The target was 8-oxo-dGTP diphosphatase: MPDKGRGCKARATIICLRSGKILLVRKKGGKWNFPGGTIEDGEQPIQAAARELREETRLCCSGLLPLCILEVGNVVHHVFTTQFDDCSQAVANNEIVACKWVRRNQLNATLLTPSAVALMTRQLPALCV

The starting binder was a nanobody, numbered sequentially along its chain: QWQLVESGGGLVQAGGSLRLSCTASGFTVSSANMGWYRQTAGNEREWVAFIASSGTTAYADSVKGRFTISRDNAKNTVYLQMNSLKPEDTAVYYCAANSLSDPPEIHWGQGTPVTVSS

Folding the sequences together gives this model.
């Protein structure tokens, strides 16, 4: 079999929706990305998604559902989606220095990480609801 | 405690229609985000359709315009109406819901096979 899985990192990535906006987070000195992180040994992807969302934004997930698995470079993203009401506040936490809710059509690709650009172009059209 | 039971699968000719049902017990479908997925042998499960607790729906591009997800709260059931079926829609169809437990887990039904003959 091919060695495509060798050396690949597996990440959980969460597309959070709130009234037509999506949640982005940013590390110090970095570009904007979706909340997410490495899936740890012995951890299921949905558990990693819930953990990373809480650690980075203090948001408690309810109703995370898998959307897709997407390869971007050497990283395999297990992508989840969920919805929050307008009262939900994201609070930058852990290594995240900023959170913002943005309209999809006002994103500037030059301000996004390469993985965020790929996810925006390949997967988010399915979530236009 | 959460259980999901799919039904309504079967054999249908291309161009035909089927309605799949997913009846939930242990929780109320209107309080959960739920989805339909499908799987062919040797492949990963593919997302097909999604209904949020709010009632907002979304569809994979391959089924948009042909499939409709809906729910009946009185019967605690989510439906997938599949019209204009094609042979490539042949798969085992699963419904899923996310529990609110810690750690969270996805609850899957047993699956209902759908075969679309040419």

Nothing was measured in a laboratory, and every structure and effect described here is a computational prediction.

With Y59->V + N98->Q + I106->R in place in the binder, predicted binding fell sharply. In the starting design, CDR3 residue N98 lay against target G63 and L64, and I106 against target I46 and P66, while Y59 in CDR2 only grazed target A126. The variant could not be placed reliably on the target. A charged arginine may have suited the nonpolar patch under I106 poorly, but the edits were not separated. The starting design remained the incumbent.

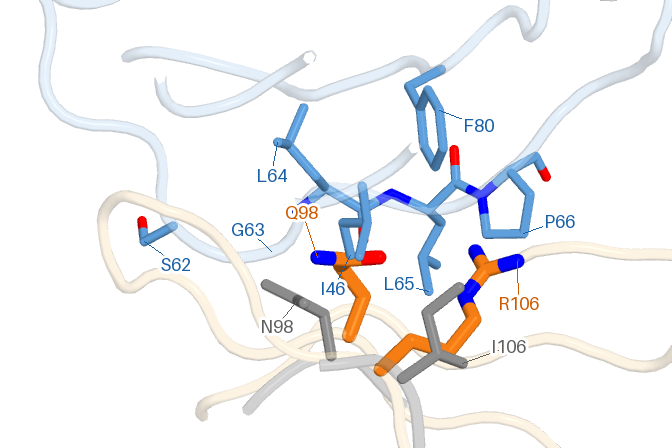
N98->Q + I106->R laid onto the earlier pose, with old side chains in gray, new ones in orange, and target I46, G63, L64 and P66 among the residues in blue. Dashes in these pictures mark polar contacts in a single prediction; only those that persist from model to model count as bonds in the text.

When M34->V + A58->L + P104->I was made, predicted binding went up greatly. In CDR2, A58 had scarcely reached target A126 and V129, whereas leucine packed against both and against L17. In CDR3, position 104 moved from target A50 to I46 and Q47, while position 34 in CDR1 stayed marginal. Binder T56 gained a hydrogen bond to target Q83. Larger nonpolar side chains plausibly filled the interface better, though no single edit could be credited. All three were carried forward.

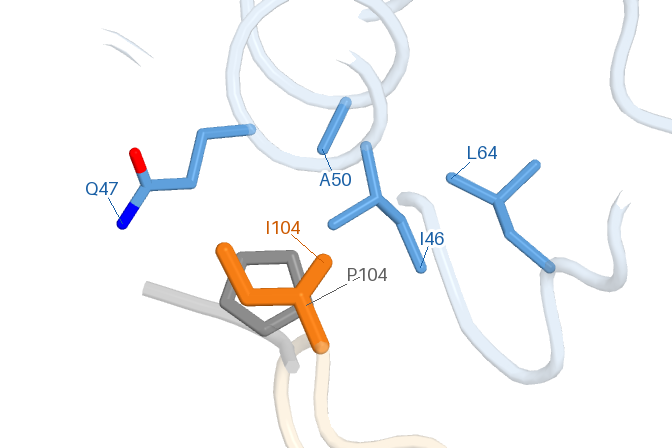
P104->I with target I46, Q47, A50 and L64.

According to the prediction, the N33->S variant bound far worse than the incumbent. This CDR1 asparagine had hydrogen-bonded to target T82 and the G63 backbone, and rested against G63 and L65. Serine kept only the L65 contact, and the bonds from binder S54 and T56 to target Q83 also disappeared. Serine was probably too short to bridge the partners that the amide had reached, and N33 was retained.

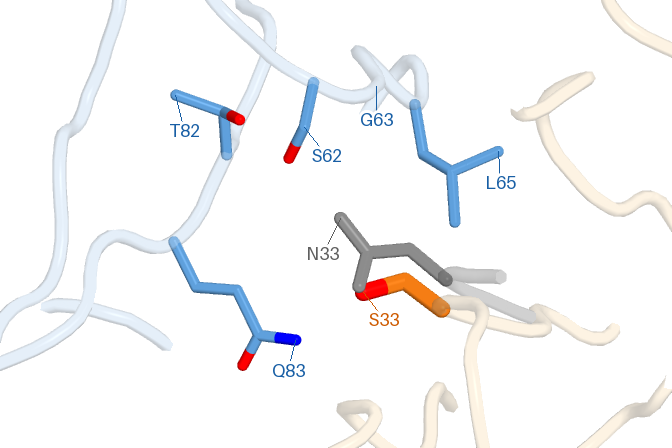
N33->S with target G63, L65, T82 and Q83.

Introducing I106->A gave a steep decline in predicted binding. The CDR3 isoleucine had covered target I46, L65 and P66, and with alanine no dependable binding geometry emerged. A lone methyl group presumably buried too little of this hydrophobic patch. The incumbent was unchanged.

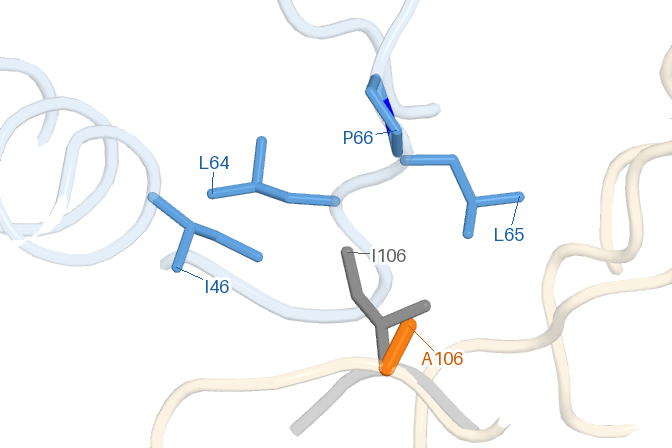
I106->A laid onto the earlier pose, with target I46, L64, L65 and P66.

Relative to the incumbent, L58->W seemed to leave predicted complex formation unaffected. Leucine had contacted target L17, A126 and V129 from CDR2, whereas tryptophan engaged only A126. The broad ring may have compensated for the lost packing, but the contacts alone did not explain the level result. Leucine stayed.

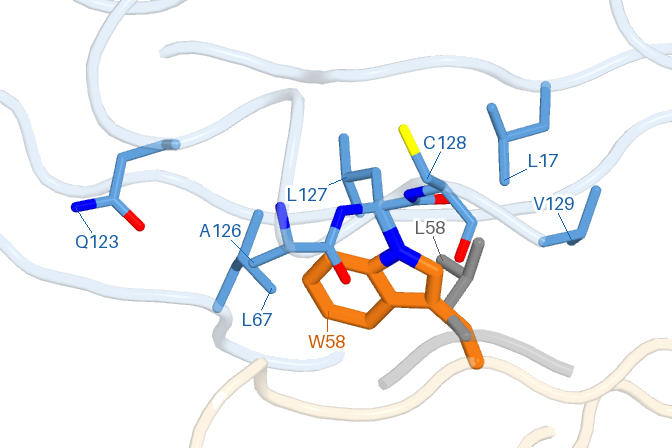
L58->W with target L17, A126, L127 and V129.

With I106->Y in place, predicted binding fell heavily. Where isoleucine had sat on target I46, L65 and P66, tyrosine yielded no trustworthy complex. Its rigid ring and polar hydroxyl may have been hard to accommodate on a patch that fitted a compact aliphatic group. The edit was dropped.

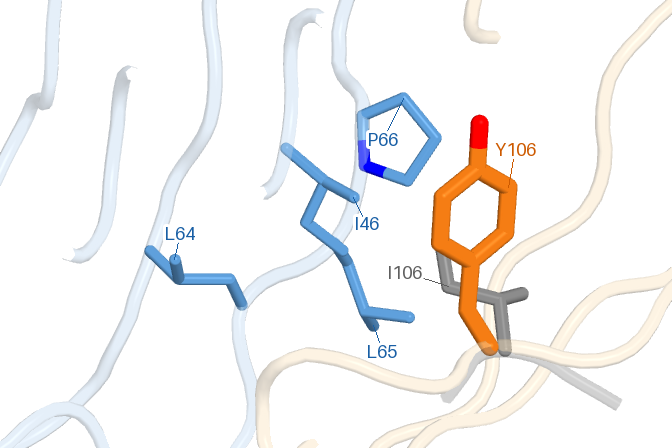
I106->Y with target I46, L64, L65 and P66.

When I106->S was made, predicted binding went down by a wide margin. The variant had no well-defined placement, so no new contacts could be assigned. Small, polar serine was probably a poor substitute for the hydrocarbon surface that isoleucine had offered to target I46, L65 and P66. The incumbent stood.

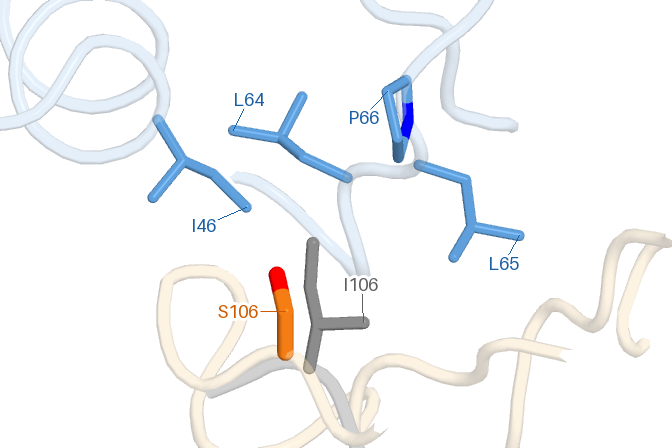
I106->S with target I46, L64, L65 and P66.

According to the prediction, the L58->Y variant bound better than the incumbent. Tyrosine preserved the contact with target L17, exchanged A126 and V129 for P125, and added a hydrogen bond to Q83. Elsewhere, binder N98 lost contact with target L65, as did I104 with target I46. Since tryptophan had brought no gain, the advantage probably lay in tyrosine's shape or hydroxyl rather than in aromatic bulk alone. This variant became the incumbent.

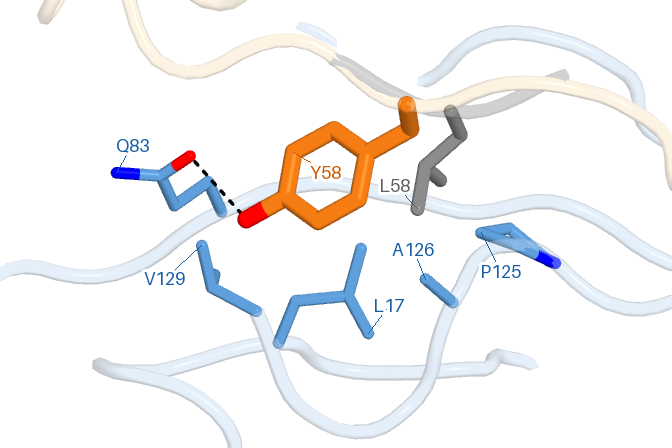
L58->Y with target L17, Q83, P125, A126 and V129.

Introducing I106->F produced a large decline in predicted binding. The incumbent's isoleucine rested on target I46 and P66, while the variant could not be positioned with confidence. Phenylalanine lacks tyrosine's hydroxyl yet also fared badly, suggesting that the site was selective for shape and that hydrophobicity was not enough. Isoleucine was kept.

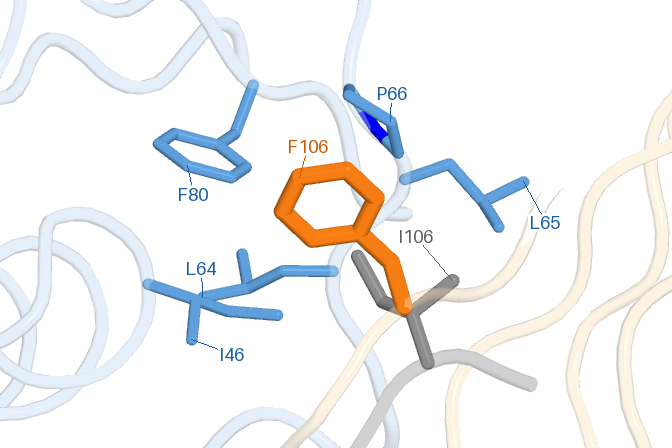
I106->F with target I46, L64, L65, P66 and F80.

Relative to the incumbent, N98->R seemed to disfavor predicted complex formation strongly. The CDR3 asparagine had lain against target G63 and L64 and hydrogen-bonded to the L64 backbone. No reliable arrangement was obtained with arginine. Such a close approach to the target main chain probably left little room for a long, charged side chain, and the edit was not retained.

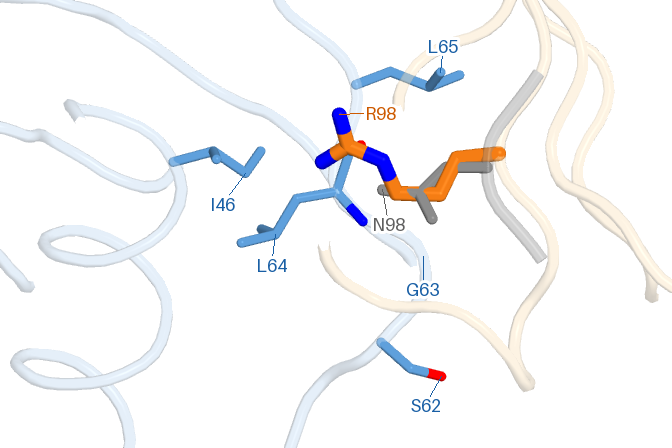
N98->R with target I46, S62, G63, L64 and L65.

With A52->F in place, predicted binding rose. Alanine in CDR2 had contacted only target Q83, whereas phenylalanine also reached L17 and T82. Binder framework residue W47 gained a hydrogen bond to target Q123 and contact with A126, and binder F50 met target L67, although binder Y58 lost its bond to target Q83. The ring appeared to fill unused space and settle the neighboring side chains. The edit was carried forward.

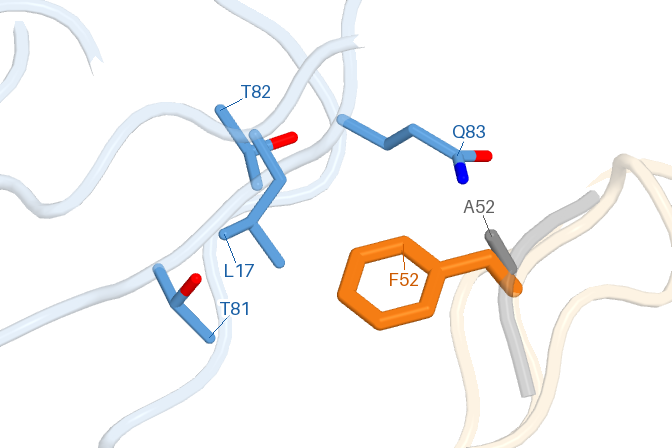
A52->F with target L17, T81, T82 and Q83.

When F52->N was made in this new incumbent, predicted binding went down sharply. Asparagine touched and hydrogen-bonded to target Q83 but gave up L17 and T82. The bonds from binder W47 to target Q123 and from binder T56 to target Q83 were also lost. A new polar contact apparently could not replace the ring's packing, so F52 stayed.

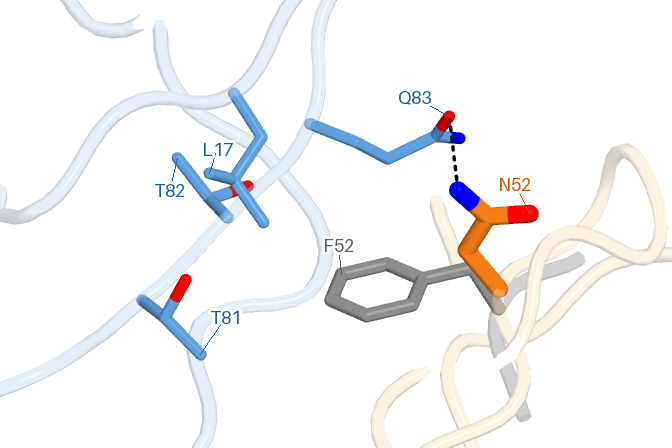
F52->N with target L17, T81, T82 and Q83.

According to the prediction, the P103->R variant bound about as well as the incumbent. This CDR3 proline had only skimmed target residues C61 to L64, and arginine made no consistent contact. A backbone hydrogen bond from binder L100 to target S62 disappeared at no evident cost. Position 103 seemed peripheral, and the incumbent was kept.

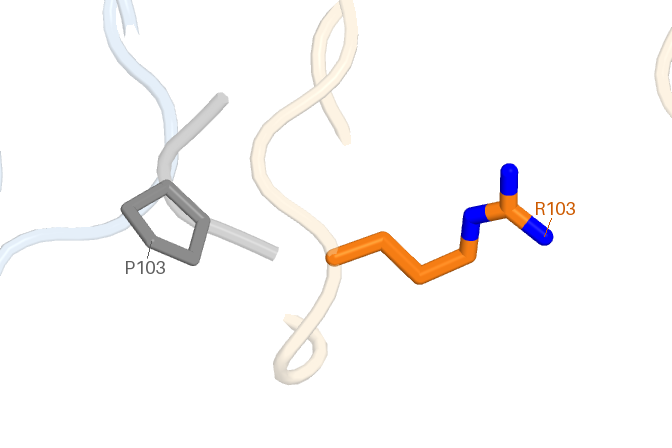
P103->R with the old binder laid onto the new pose and no target residue near enough to draw.

Introducing F52->A + N98->L + I106->L led to a severe decline in predicted binding, and the edits were discarded. They removed the ring lying on target L17, T82 and Q83, replaced the amide bonded to the target L64 backbone, and altered the branching over target I46 and P66. No credible complex resulted. Because an earlier incumbent had tolerated A52, the CDR3 edits probably contributed, though their separate effects were unresolved.

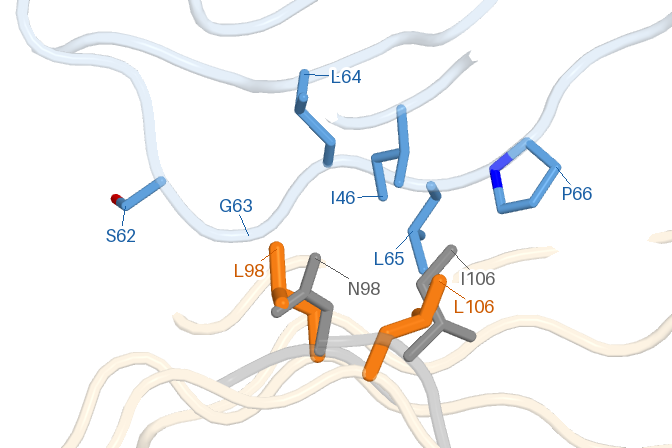
N98->L + I106->L laid onto the earlier pose, with target I46, G63, L64 and P66.

Relative to the incumbent, N33->D + A96->L + I104->H seemed to disfavor predicted complex formation. Aspartate kept contact with target L65 but lost the bonds to G63 and T82, consistent with its lack of asparagine's donor group. In CDR3, position 96 went from brushing target L65 to packing against P66, and position 104 shifted from target I46 to Q47. Binder W47 traded target Q123, A126 and L127 for P125. The loss could not be assigned to one edit, and none was kept.

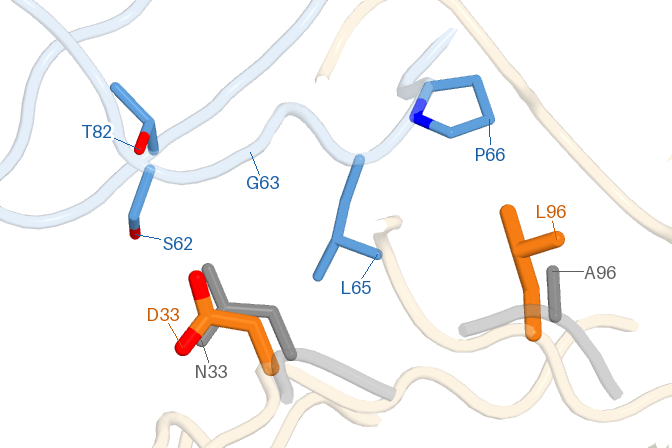
N33->D + A96->L with target S62, G63, L65, P66 and T82.

With S54->Q in place, predicted binding stayed level. The CDR2 serine's hydrogen bond to target Q83 gave way to packing against that residue, which binder T56 joined. The bond from binder L100 to target S62 and the contact of binder I104 with target I46 lapsed. The added packing may have offset these losses, and serine was retained.

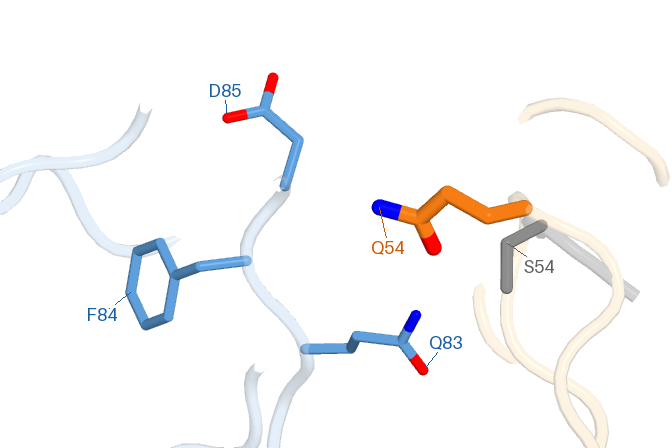
S54->Q with target Q83, F84 and D85.

When V34->L + F52->N + S99->Y was made, predicted binding went down steeply. Binder positions 34 and 99 remained at the fringe, near target L65 and G63 respectively. Asparagine at 52 again bonded to target Q83 while losing L17 and T82. F52->N alone had already caused a large drop and could account for this one, leaving the other edits' effects unknown. The incumbent remained.

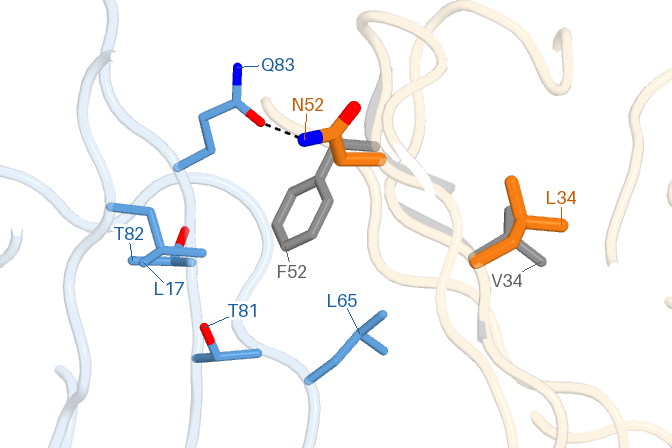
F52->N + V34->L with target L17, L65, T81, T82 and Q83.

According to the prediction, the F50->Y variant bound much as the incumbent did. Both rings lay against target L65, L67, T81 and L127 from CDR2, and tyrosine added a hydrogen bond to the P66 backbone. Binder W47 lost its bond to target Q123, and binder I104 its contact with target I46. Those losses, or the cost of burying a hydroxyl, may have canceled the gain. Phenylalanine stayed.

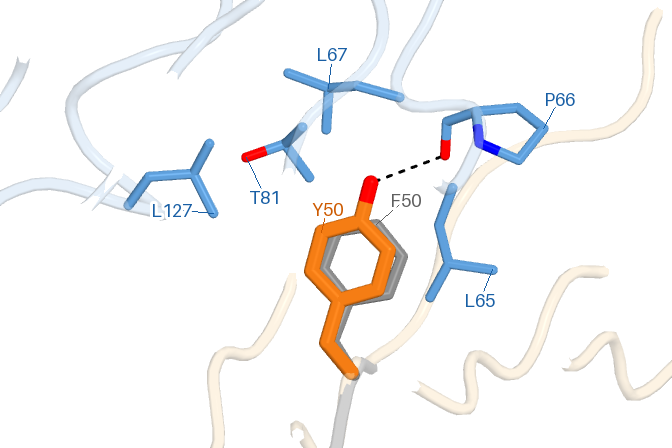
F50->Y with target L65, P66, L67, T81 and L127.

The best design overall carried M34->V + A52->F + A58->Y + P104->I and was predicted to bind far better than the start, with a confidently modeled interface. Its sequence was: QWQLVESGGGLVQAGGSLRLSCTASGFTVSSANVGWYRQTAGNEREWVAFIFSSGTTYYADSVKGRFTISRDNAKNTVYLQMNSLKPEDTAVYYCAANSLSDPIEIHWGQGTPVTVSS

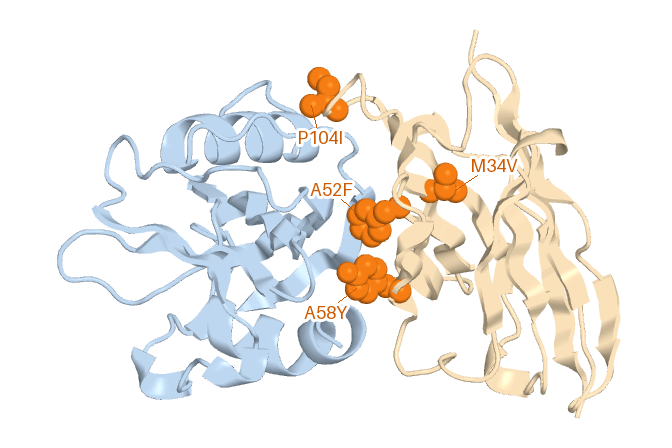
The final complex, with the target in pale blue, the binder in pale orange and side chains that differ from the start as orange spheres.

Taken together, the predictions favored a close fit along target residues G63 to P66. Asparagines at binder positions 33 and 98 supplied hydrogen bonds to that backbone, as did the unvaried framework residue Y37, and isoleucine at 106 covered target I46 and P66. Beside this core, the predictions favored an aromatic face on the binder: phenylalanine at 52 and tyrosine at 58 around target L17, and either ring at 50, alongside the unvaried W47. Binder V34 and I104 belonged to a favorable combination but were never assessed alone, while glutamine at 54 and arginine at 103 were tolerated without benefit.

The changes to avoid, by these predictions, were small, polar or aromatic replacements at 106, serine at 33, arginine at 98 and loss of the ring at 52. An added hydrogen bond did not by itself improve predicted binding, and the favored designs combined short amides against the target backbone with well-fitted nonpolar packing.